The target is a Tsi6 domain-containing protein from a Xanthomonadales bacterium, and the sequence shown may be a single domain of it. The site spans a largely acidic helical surface and nearby loops, including the N-terminus.

Target sequence: MCSWYIETRAEFFEVLDRAITQVQARCNAVPAQPMYRSILRQLQAMQAWTADGRTPLEAERDRIDIGLIAIREIDPQDDDDNADLHELLVQLGGYFEEWPDDETPIPEASETGSPGAD

The binder is a 123-residue nanobody. Residues are numbered sequentially along each chain, not by an antibody scheme.

Starting design: QVQLVESGGGLVQAGGSLRLSCAASGRAGYIPTTGWFRQAPGKERESVAAIRSYDDRTHYADSVKGRFTISRDNSKNTVYLQMNSLKPEDTAVYYCAASHRPRGMKESYYKYWGQGTQVTVSS

Folding the sequences together gives this model.
């Protein structure tokens, strides 16, 4: 079982791009399914609201429920593509809701530590 | 925007059991991760257990594995910690905590915290 989590702002944007690509493909494949179009609009809004390092407003974060949609509607047990998309959307939703400080490692700090005490 | 209230603490003899509850309100339906932490007198707060609400994946501190079980109510918004085979060293204030990020047990991941409930295990 592979465990991964969005930890840095760069990772958030990489995962966001991946999710947009996957959901766009689903919109194209099943155009009658409004769920994927709703998810796509939310992902694109997240992208727009965070452009150029902008911090999303609480009201903007309140409008995003892609993680809940994934939990309710995208069964990770159906196939590997569903499991991947499900996890991307849950991870993005959670990160966007909290919008934590960027945790990108600082290279000089990582070079000063000996193994040990932590 | 999320409020957590612990309950179920109390005094119990060694070998006994208690069940803690964590009730969440506000936007709790969007909270994928809930955890329990504890702080004994004079010690740093430590992680105990965590659960991801959407797949029920659980994590436990080594000191409680096999004795404690974290679970959630399918009806929503409540997470439990069943504590069995209690020992005096389990004496602590137990805190419920929640995070929008679906991550394990690291304290810094948790944005929302309850006020705690006391558990005292007598020998």
């Amino acid at each position: 079982m592979c465990s991964w989590y969005i930890e840095t702002r760069a990772e958030f944007f990489e995962v966001l791009d991946r999710a947009i690509t996957q959901v766009q493909a689903r919109c194209n494949a099943v155009p009658a399914q409004p769920m994927y179009r709703s998810i796509l609009r939310q992902l694109q809004a997240m992208q727009a609201w965070t452009a150029d390092g902008r911090t999303p407003l609480e009201a903007e974060r309140d409008r995003i429920d892609i993680g809940l949609i994934a939990i309710r509607e995208i069964d990770p047990q159906d196939d590997d593509d569903n499991a991947d998309l499900h996890e991307l959307l849950v991870q993005l939703g959670g990160y966007f809701e909290e919008w934590p400080d960027d945790e990108t490692p600082i290279p000089e700090a990582s070079e000063t530590g000996s193994p040990g005490a932590d | 925007q999320v409020q957590l209230v612990e309950s179920g603490g109390g005094l119990v003899q060694a070998g006994g059991s208690l069940r803690l509850s964590c009730a969440a309100s506000g936007r709790a339906g969007y909270i994928p991760t809930t955890g329990w932490f504890r702080q004994a007198p004079g010690k740093e707060r430590e992680s105990v257990a965590a659960i991801r609400s959407y797949d029920d994946r659980t994590h436990y501190a080594d000191s409680v594995k096999g004795r404690f079980t974290i679970s959630r109510d399918n009806s929503k918004n409540t997470v439990y910690l069943q504590m069995n085979s209690l020992k005096p060293e389990d004496t602590a204030v137990y805190y419920c905590a929640a995070s929008h990020r679906p991550r394990g047990m690291k304290e810094s991941y948790y944005k929302y915290w309850g006020q705690g409930t006391q558990v005292t295990v007598s020998s």

All structures and binding outcomes here are computed from models of the complex, not measured. Each candidate is built from, and compared with, the working design, meaning the best one so far. All swaps are in the binder.

## Candidate 1

With R52L+P102A+R103V, predicted affinity for the target rises sharply, and this becomes the working design. Binder R52 in CDR2 and R103 in CDR3 give up salt bridges to target E87 and E7, while binder R57 takes over the pairing with E87. The new L52 and A102 lie against target Y5, which V103 only grazes. Compact nonpolar side chains plausibly suit this aromatic ring, but no single swap can be credited.

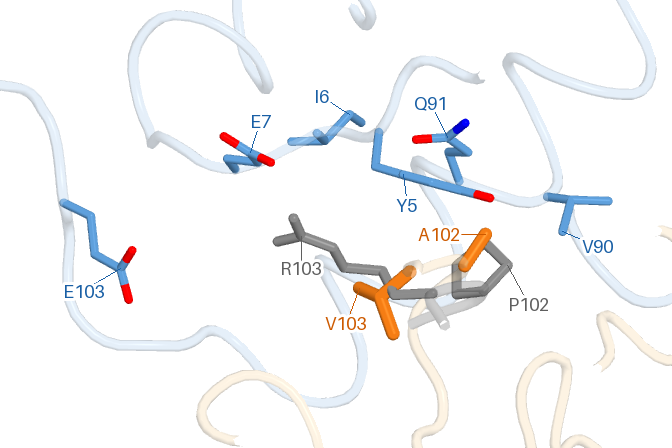
P102A and R103V near target Y5, E7 and Q91, with old side chains in gray, new ones in orange and target residues in blue. Only one of the repeated predictions is pictured each time, with dashes for its possible hydrogen bonds; the text follows the consensus of the predictions, so the two can differ.

## Candidate 2

When Y30S+A102T is applied, modelled binding persists about unchanged, and neither swap is kept. Binder Y30 in CDR1 covers target G67, L68 and I71 and hydrogen-bonds to the V90 backbone, whereas serine only brushes L68. Binder T102 meets target Y5 and Q91 as alanine does. The tyrosine therefore seems dispensable, unless the threonine offsets its loss.

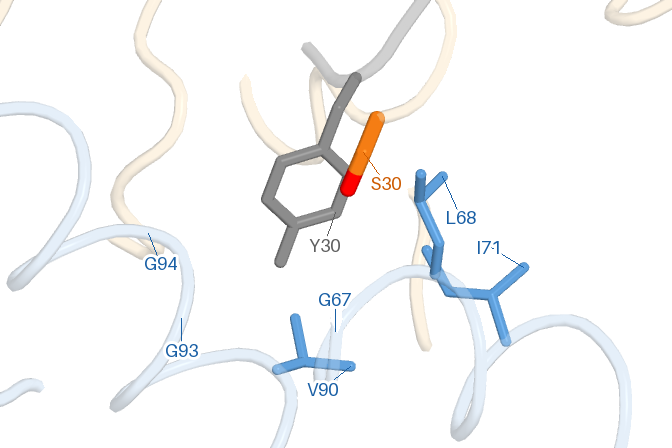
Y30S beside target G67, L68, I71 and V90.

## Candidate 3

Variant H100F has lower predicted affinity than the working design and is set aside. In CDR3, phenylalanine keeps the histidine's contacts with target E97 and E98, including the backbone hydrogen bond to E98, although binder Y30 loses its bond to target V90. The local contacts do not explain the decline; a polar ring may simply suit the neighboring carboxylates better.

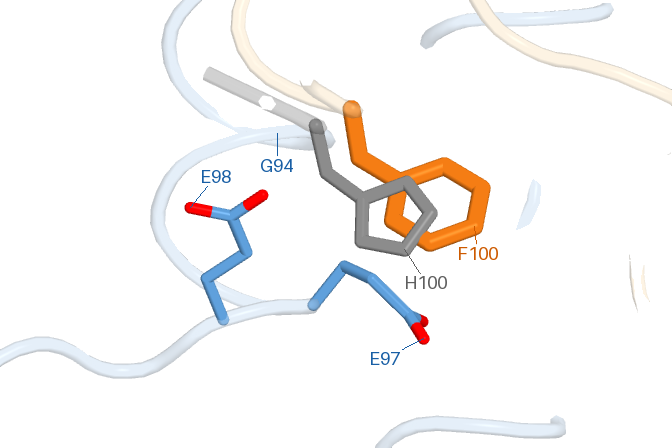
H100F beside target G94, E97 and E98.

## Candidate 4

With L52N+Y109V, computed affinity falls steeply, so the working design stands. Binder N52 loses the leucine's hold on target Y5. Binder Y109 in CDR3 rests on target E7 and hydrogen-bonds to it, while valine, short and without a hydroxyl, merely skims E98. Binder A102 also leaves target Y5 and Q91. Either swap could be loosening this end of the interface.

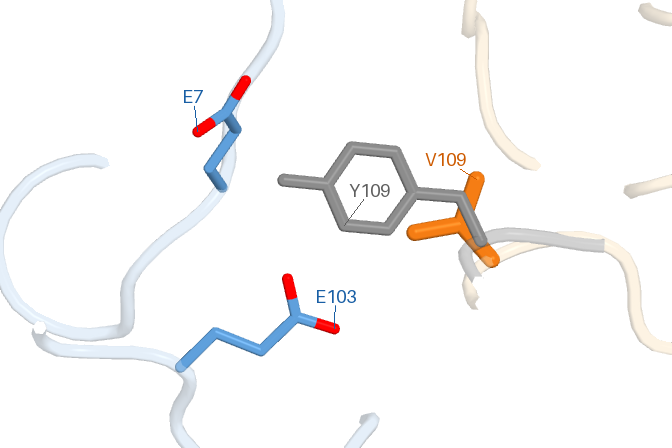
Y109V with target E7 and E103.

## Candidate 5

When L52P+Y112T is applied, predicted binding weakens greatly, and the pair is dropped. The binder can no longer be placed reliably, so the new contacts are unknown. Before the swaps, binder L52 lies against target Y5 and binder Y112 in CDR3 only just reaches target E98. Proline may distort the CDR2 backbone, but the threonine cannot be ruled out as a cause.

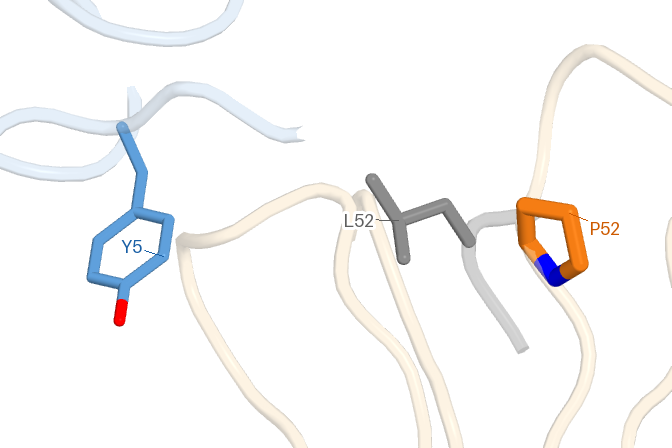
L52P next to target Y5.

## Candidate 6

Variant L52W+Y54P+R57E lowers modelled affinity and is not retained. Despite its size, binder W52 finds no lasting partner in place of target Y5. Binder Y54 spans target I71, H86, E87 and V90 and hydrogen-bonds to E87, whereas proline keeps only I71. Charge reversal at binder position 57 removes a salt bridge to target E87 and a hydrogen bond to S3. CDR2 thus loses both buried surface and charge pairing, which probably accounts for the decline.

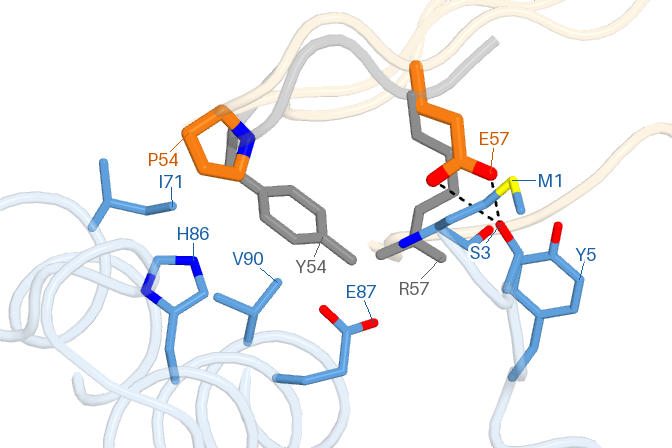
Y54P and R57E among target M1, S3, I71, H86, E87 and V90.

## Candidate 7

With Y54F+R101K+K111R, predicted affinity drops far below that of the working design, which stays. The swaps look conservative, yet the modelled binding mode becomes uncertain. Phenylalanine lacks the hydroxyl that binder Y54 can offer target E87. Binder R101 in CDR3 hydrogen-bonds to the target I6 backbone and lies along Y95, E98 and P100, a fit that lysine may not match without the flat guanidinium group. Binder K111 also contacts target E98, so the cause remains unresolved.

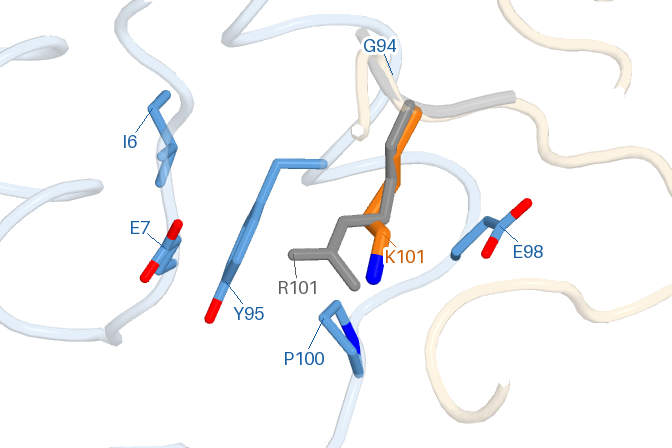
R101K with target I6, Y95, E98 and P100.

## Candidate 8

When R27Y+Y109L is applied, binding is expected to weaken markedly, and both swaps are discarded. Binder R27 in CDR1 forms a salt bridge with target D62, while the neutral tyrosine makes no persistent contact. Binder L109, like valine before it, gives up the hydrogen bond to target E7 and only grazes E98. Losing polar links to acidic residues at both ends of the site is a likely explanation.

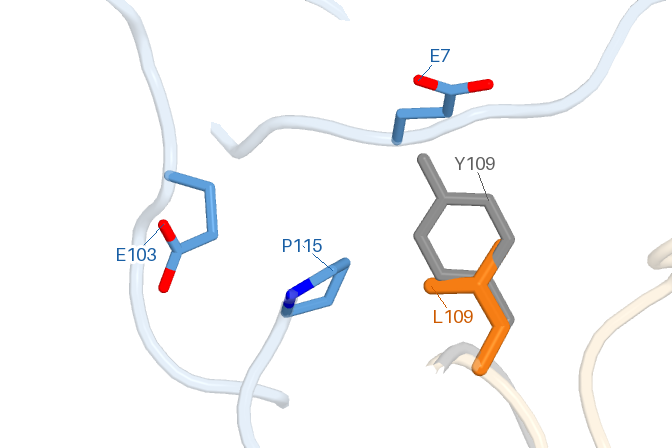
Y109L with target E7, E103 and P115.

## Candidate 9

Variant Y30K has much lower computed affinity and is not adopted. The lysine trades the tyrosine's contacts with target G67, L68, I71 and V90 for a salt bridge to E97. Farther away, binder Y54 leaves target H86, and binder A102 loses its packing against target Y5 and Q91 while gaining a backbone hydrogen bond to Q91. Since the serine-bearing candidate tolerates losing the ring, these wider rearrangements may be the cost in this background.

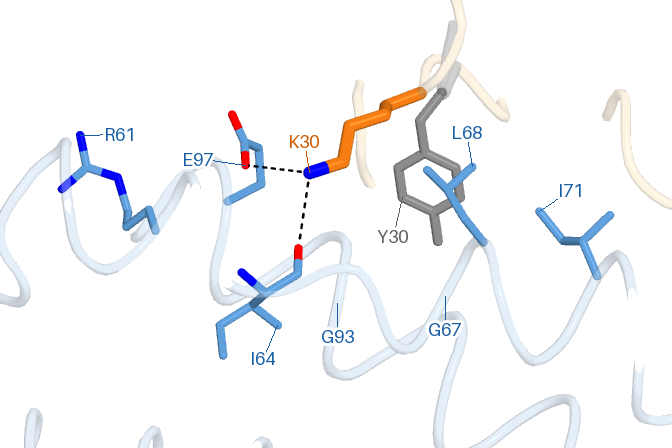
Y30K among target G67, L68, I71 and E97.

## Candidate 10

With M105P, predicted affinity rises, and the swap enters the working design. Binder M105 in CDR3 has no consistent partner, and proline only brushes target M1. The gains lie elsewhere: binder A50 and L52 settle against target M1, and L52 also reaches C2, though binder H59 loses a hydrogen bond to target Y5. Proline may stiffen CDR3 in a shape that lets the target's N-terminus nestle closer.

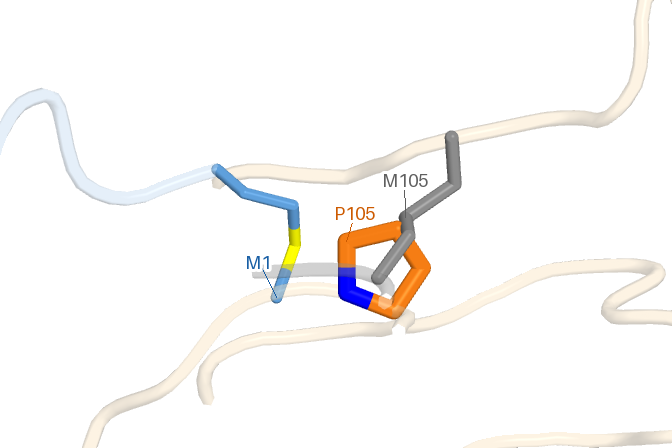
M105P next to target M1.

## Candidate 11

When L52E+H59Y+Y109F is applied, modelled binding weakens severely, and the working design is unchanged. Binder E52 abandons target M1 and C2, a nonpolar patch poorly suited to a carboxylate. Binder Y59 in CDR2 meets target M1 as histidine does. Binder F109 still touches target E7 but cannot hydrogen-bond to it, and it leaves Y5. A new salt bridge from binder K106 to target E7 apparently fails to compensate.

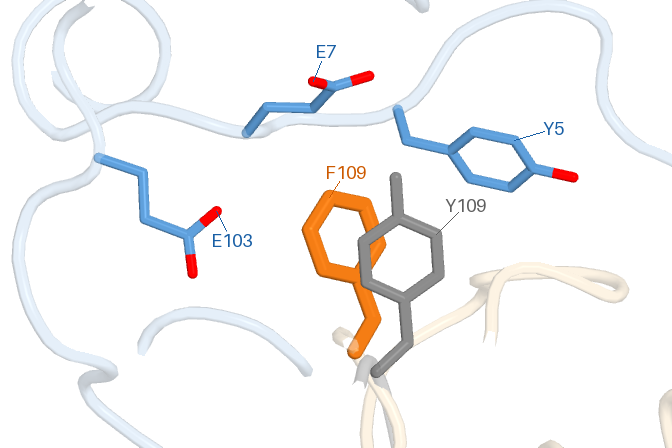
Y109F with target Y5, E7 and E103.

## Candidate 12

Variant P32L+S99T shows increased predicted affinity and becomes the working design. In CDR1, binder L32 lightly reaches target I71 and V90, where proline has no stable contact, while binder Y30 withdraws from target G67 and I71. In CDR3, binder T99 preserves the serine's hydrogen bond to target E98. Leucine suits that hydrophobic patch, but these small changes do not clearly explain the gain or assign it to either swap.

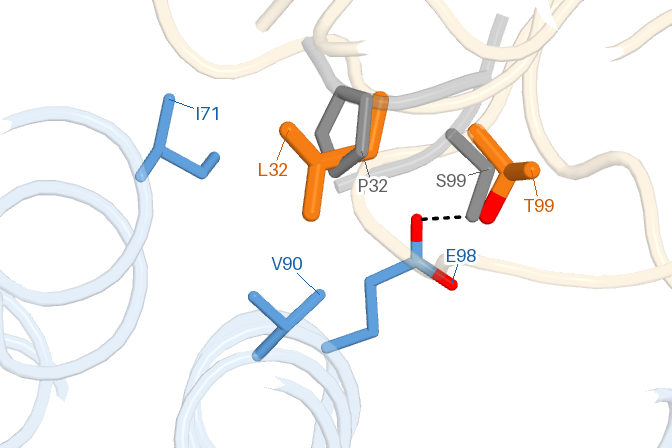
S99T and P32L with target E98, I71 and V90.

## Candidate 13

With V103H+G104P, computed affinity falls substantially, and the pair is rejected. Both new CDR3 residues lie against target Y5, which valine already contacts and glycine scarcely reaches. However, the binder shifts on the target, and its A102 loses the backbone hydrogen bond to target Q91. A bulkier residue followed by a rigid one may reshape the loop unfavorably.

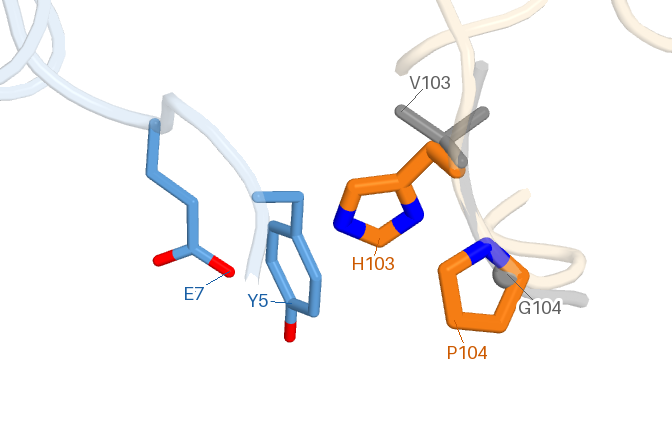
V103H and G104P beside target Y5 and E7.

## Candidate 14

When R101A is applied, predicted binding weakens drastically, so arginine stays. Binder R101 hydrogen-bonds to the target I6 backbone and rests against G94, Y95 and E98. Alanine has neither the reach nor the side-chain donors for this, and the model no longer settles on a dependable arrangement. This lone swap suggests that R101 anchors CDR3, consistent with the earlier candidate carrying lysine here.

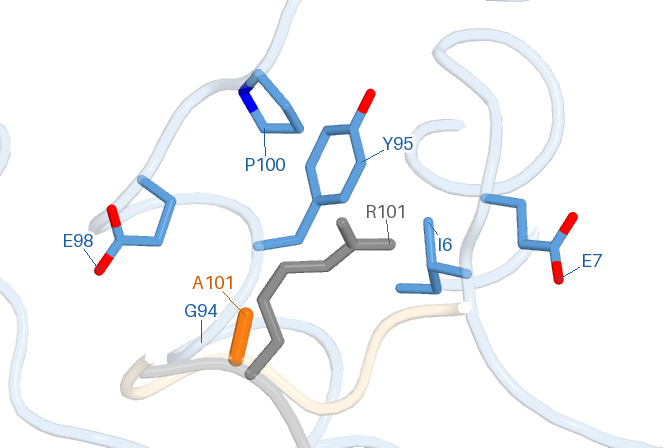
R101A with target I6, G94, Y95 and E98.

## Candidate 15

Variant V103R+K106L has far lower modelled affinity than the working design and is not carried forward. The restored binder R103 exchanges contact with target Y5 for a salt bridge to target E103, while binder position 106 holds no lasting contact as either lysine or leucine. The binder shifts, losing the hydrogen bonds from its A102 to target Q91 and its Y109 to target E7. The long arginine may pull CDR3 out of position.

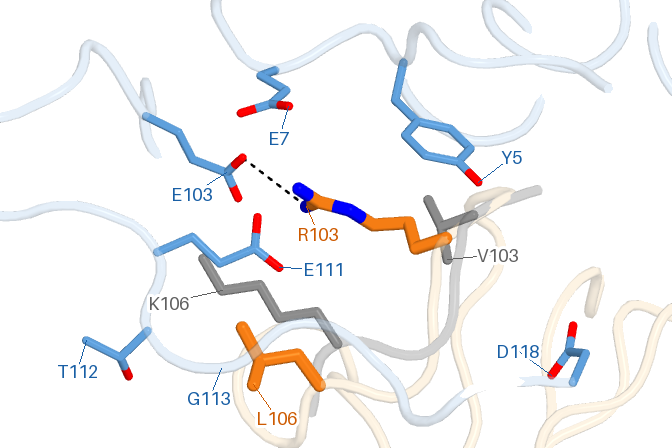
V103R and K106L with target Y5, E7 and E103.

## Candidate 16

With Y30K+Y112R, predicted affinity rises, and both swaps join the working design. Binder Y30 by now contacts only target L68, whereas K30 forms a salt bridge with E97 and hydrogen-bonds to the R61 and I64 backbones. Binder R112 turns a glancing contact with target E98 into a salt bridge. Meanwhile, binder R27 releases target E97 and binder K111 leaves target E98. The contrast with Y30K alone may reflect R112, the swaps adopted in between, or both.

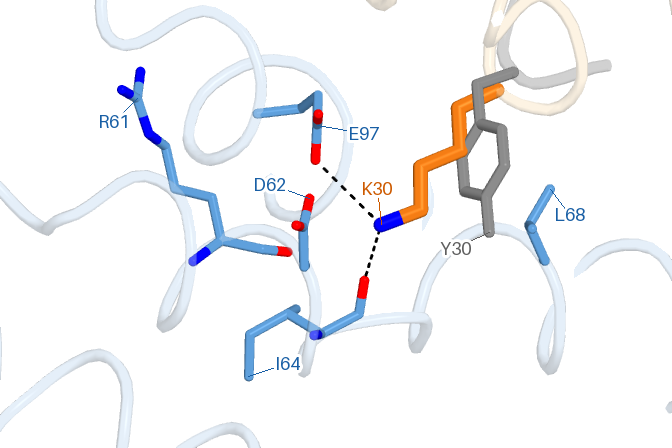
Y30K among target R61, I64, L68 and E97.

## What the predictions favor

The best design carries Y30K+P32L+R52L+S99T+P102A+R103V+M105P+Y112R. It is predicted to bind far better than the starting design, with a confidently modelled interface.

Final design: QVQLVESGGGLVQAGGSLRLSCAASGRAGKILTTGWFRQAPGKERESVAAILSYDDRTHYADSVKGRFTISRDNSKNTVYLQMNSLKPEDTAVYYCAATHRAVGPKESYYKRWGQGTQVTVSS

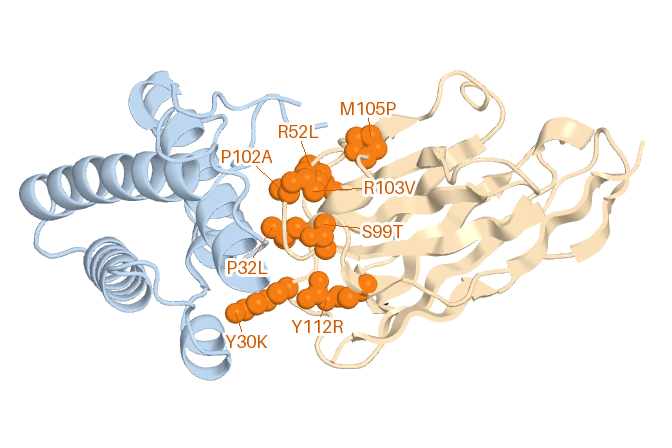
The whole final complex, with the target in pale blue, the binder in pale orange and side chains that differ from the start as orange spheres.

The predictions favor a CDR3 that joins the target's N-terminal loop to the helical stretch from Q91 to E98. Single swaps support arginine at binder position 101, reaching the target I6 backbone, histidine over phenylalanine at 100, and proline at 105.

Evidence elsewhere comes mostly from combined swaps. The acidic target residues E58, D62, E97 and E98 favor basic or hydrogen-bonding partners, supplied by binder R27, K30, T99 and R112, although the value of K30 depends on context. Target E7 appears to need a donor, since every candidate replacing binder Y109 loses that hydrogen bond and fares much worse. Around target M1 and Y5, the models prefer modest nonpolar side chains, namely binder L52 and V103, with a small residue at 102. Binder Y54 covers target I71 and is best retained.

The changes to avoid are shortening binder R101, removing the Y109 hydroxyl, replacing L52 with a polar, rigid or oversized residue, and crowding positions 103 and 104. Even on this acidic surface, a new salt bridge is not predicted to help when it comes with the loss of established CDR3 contacts.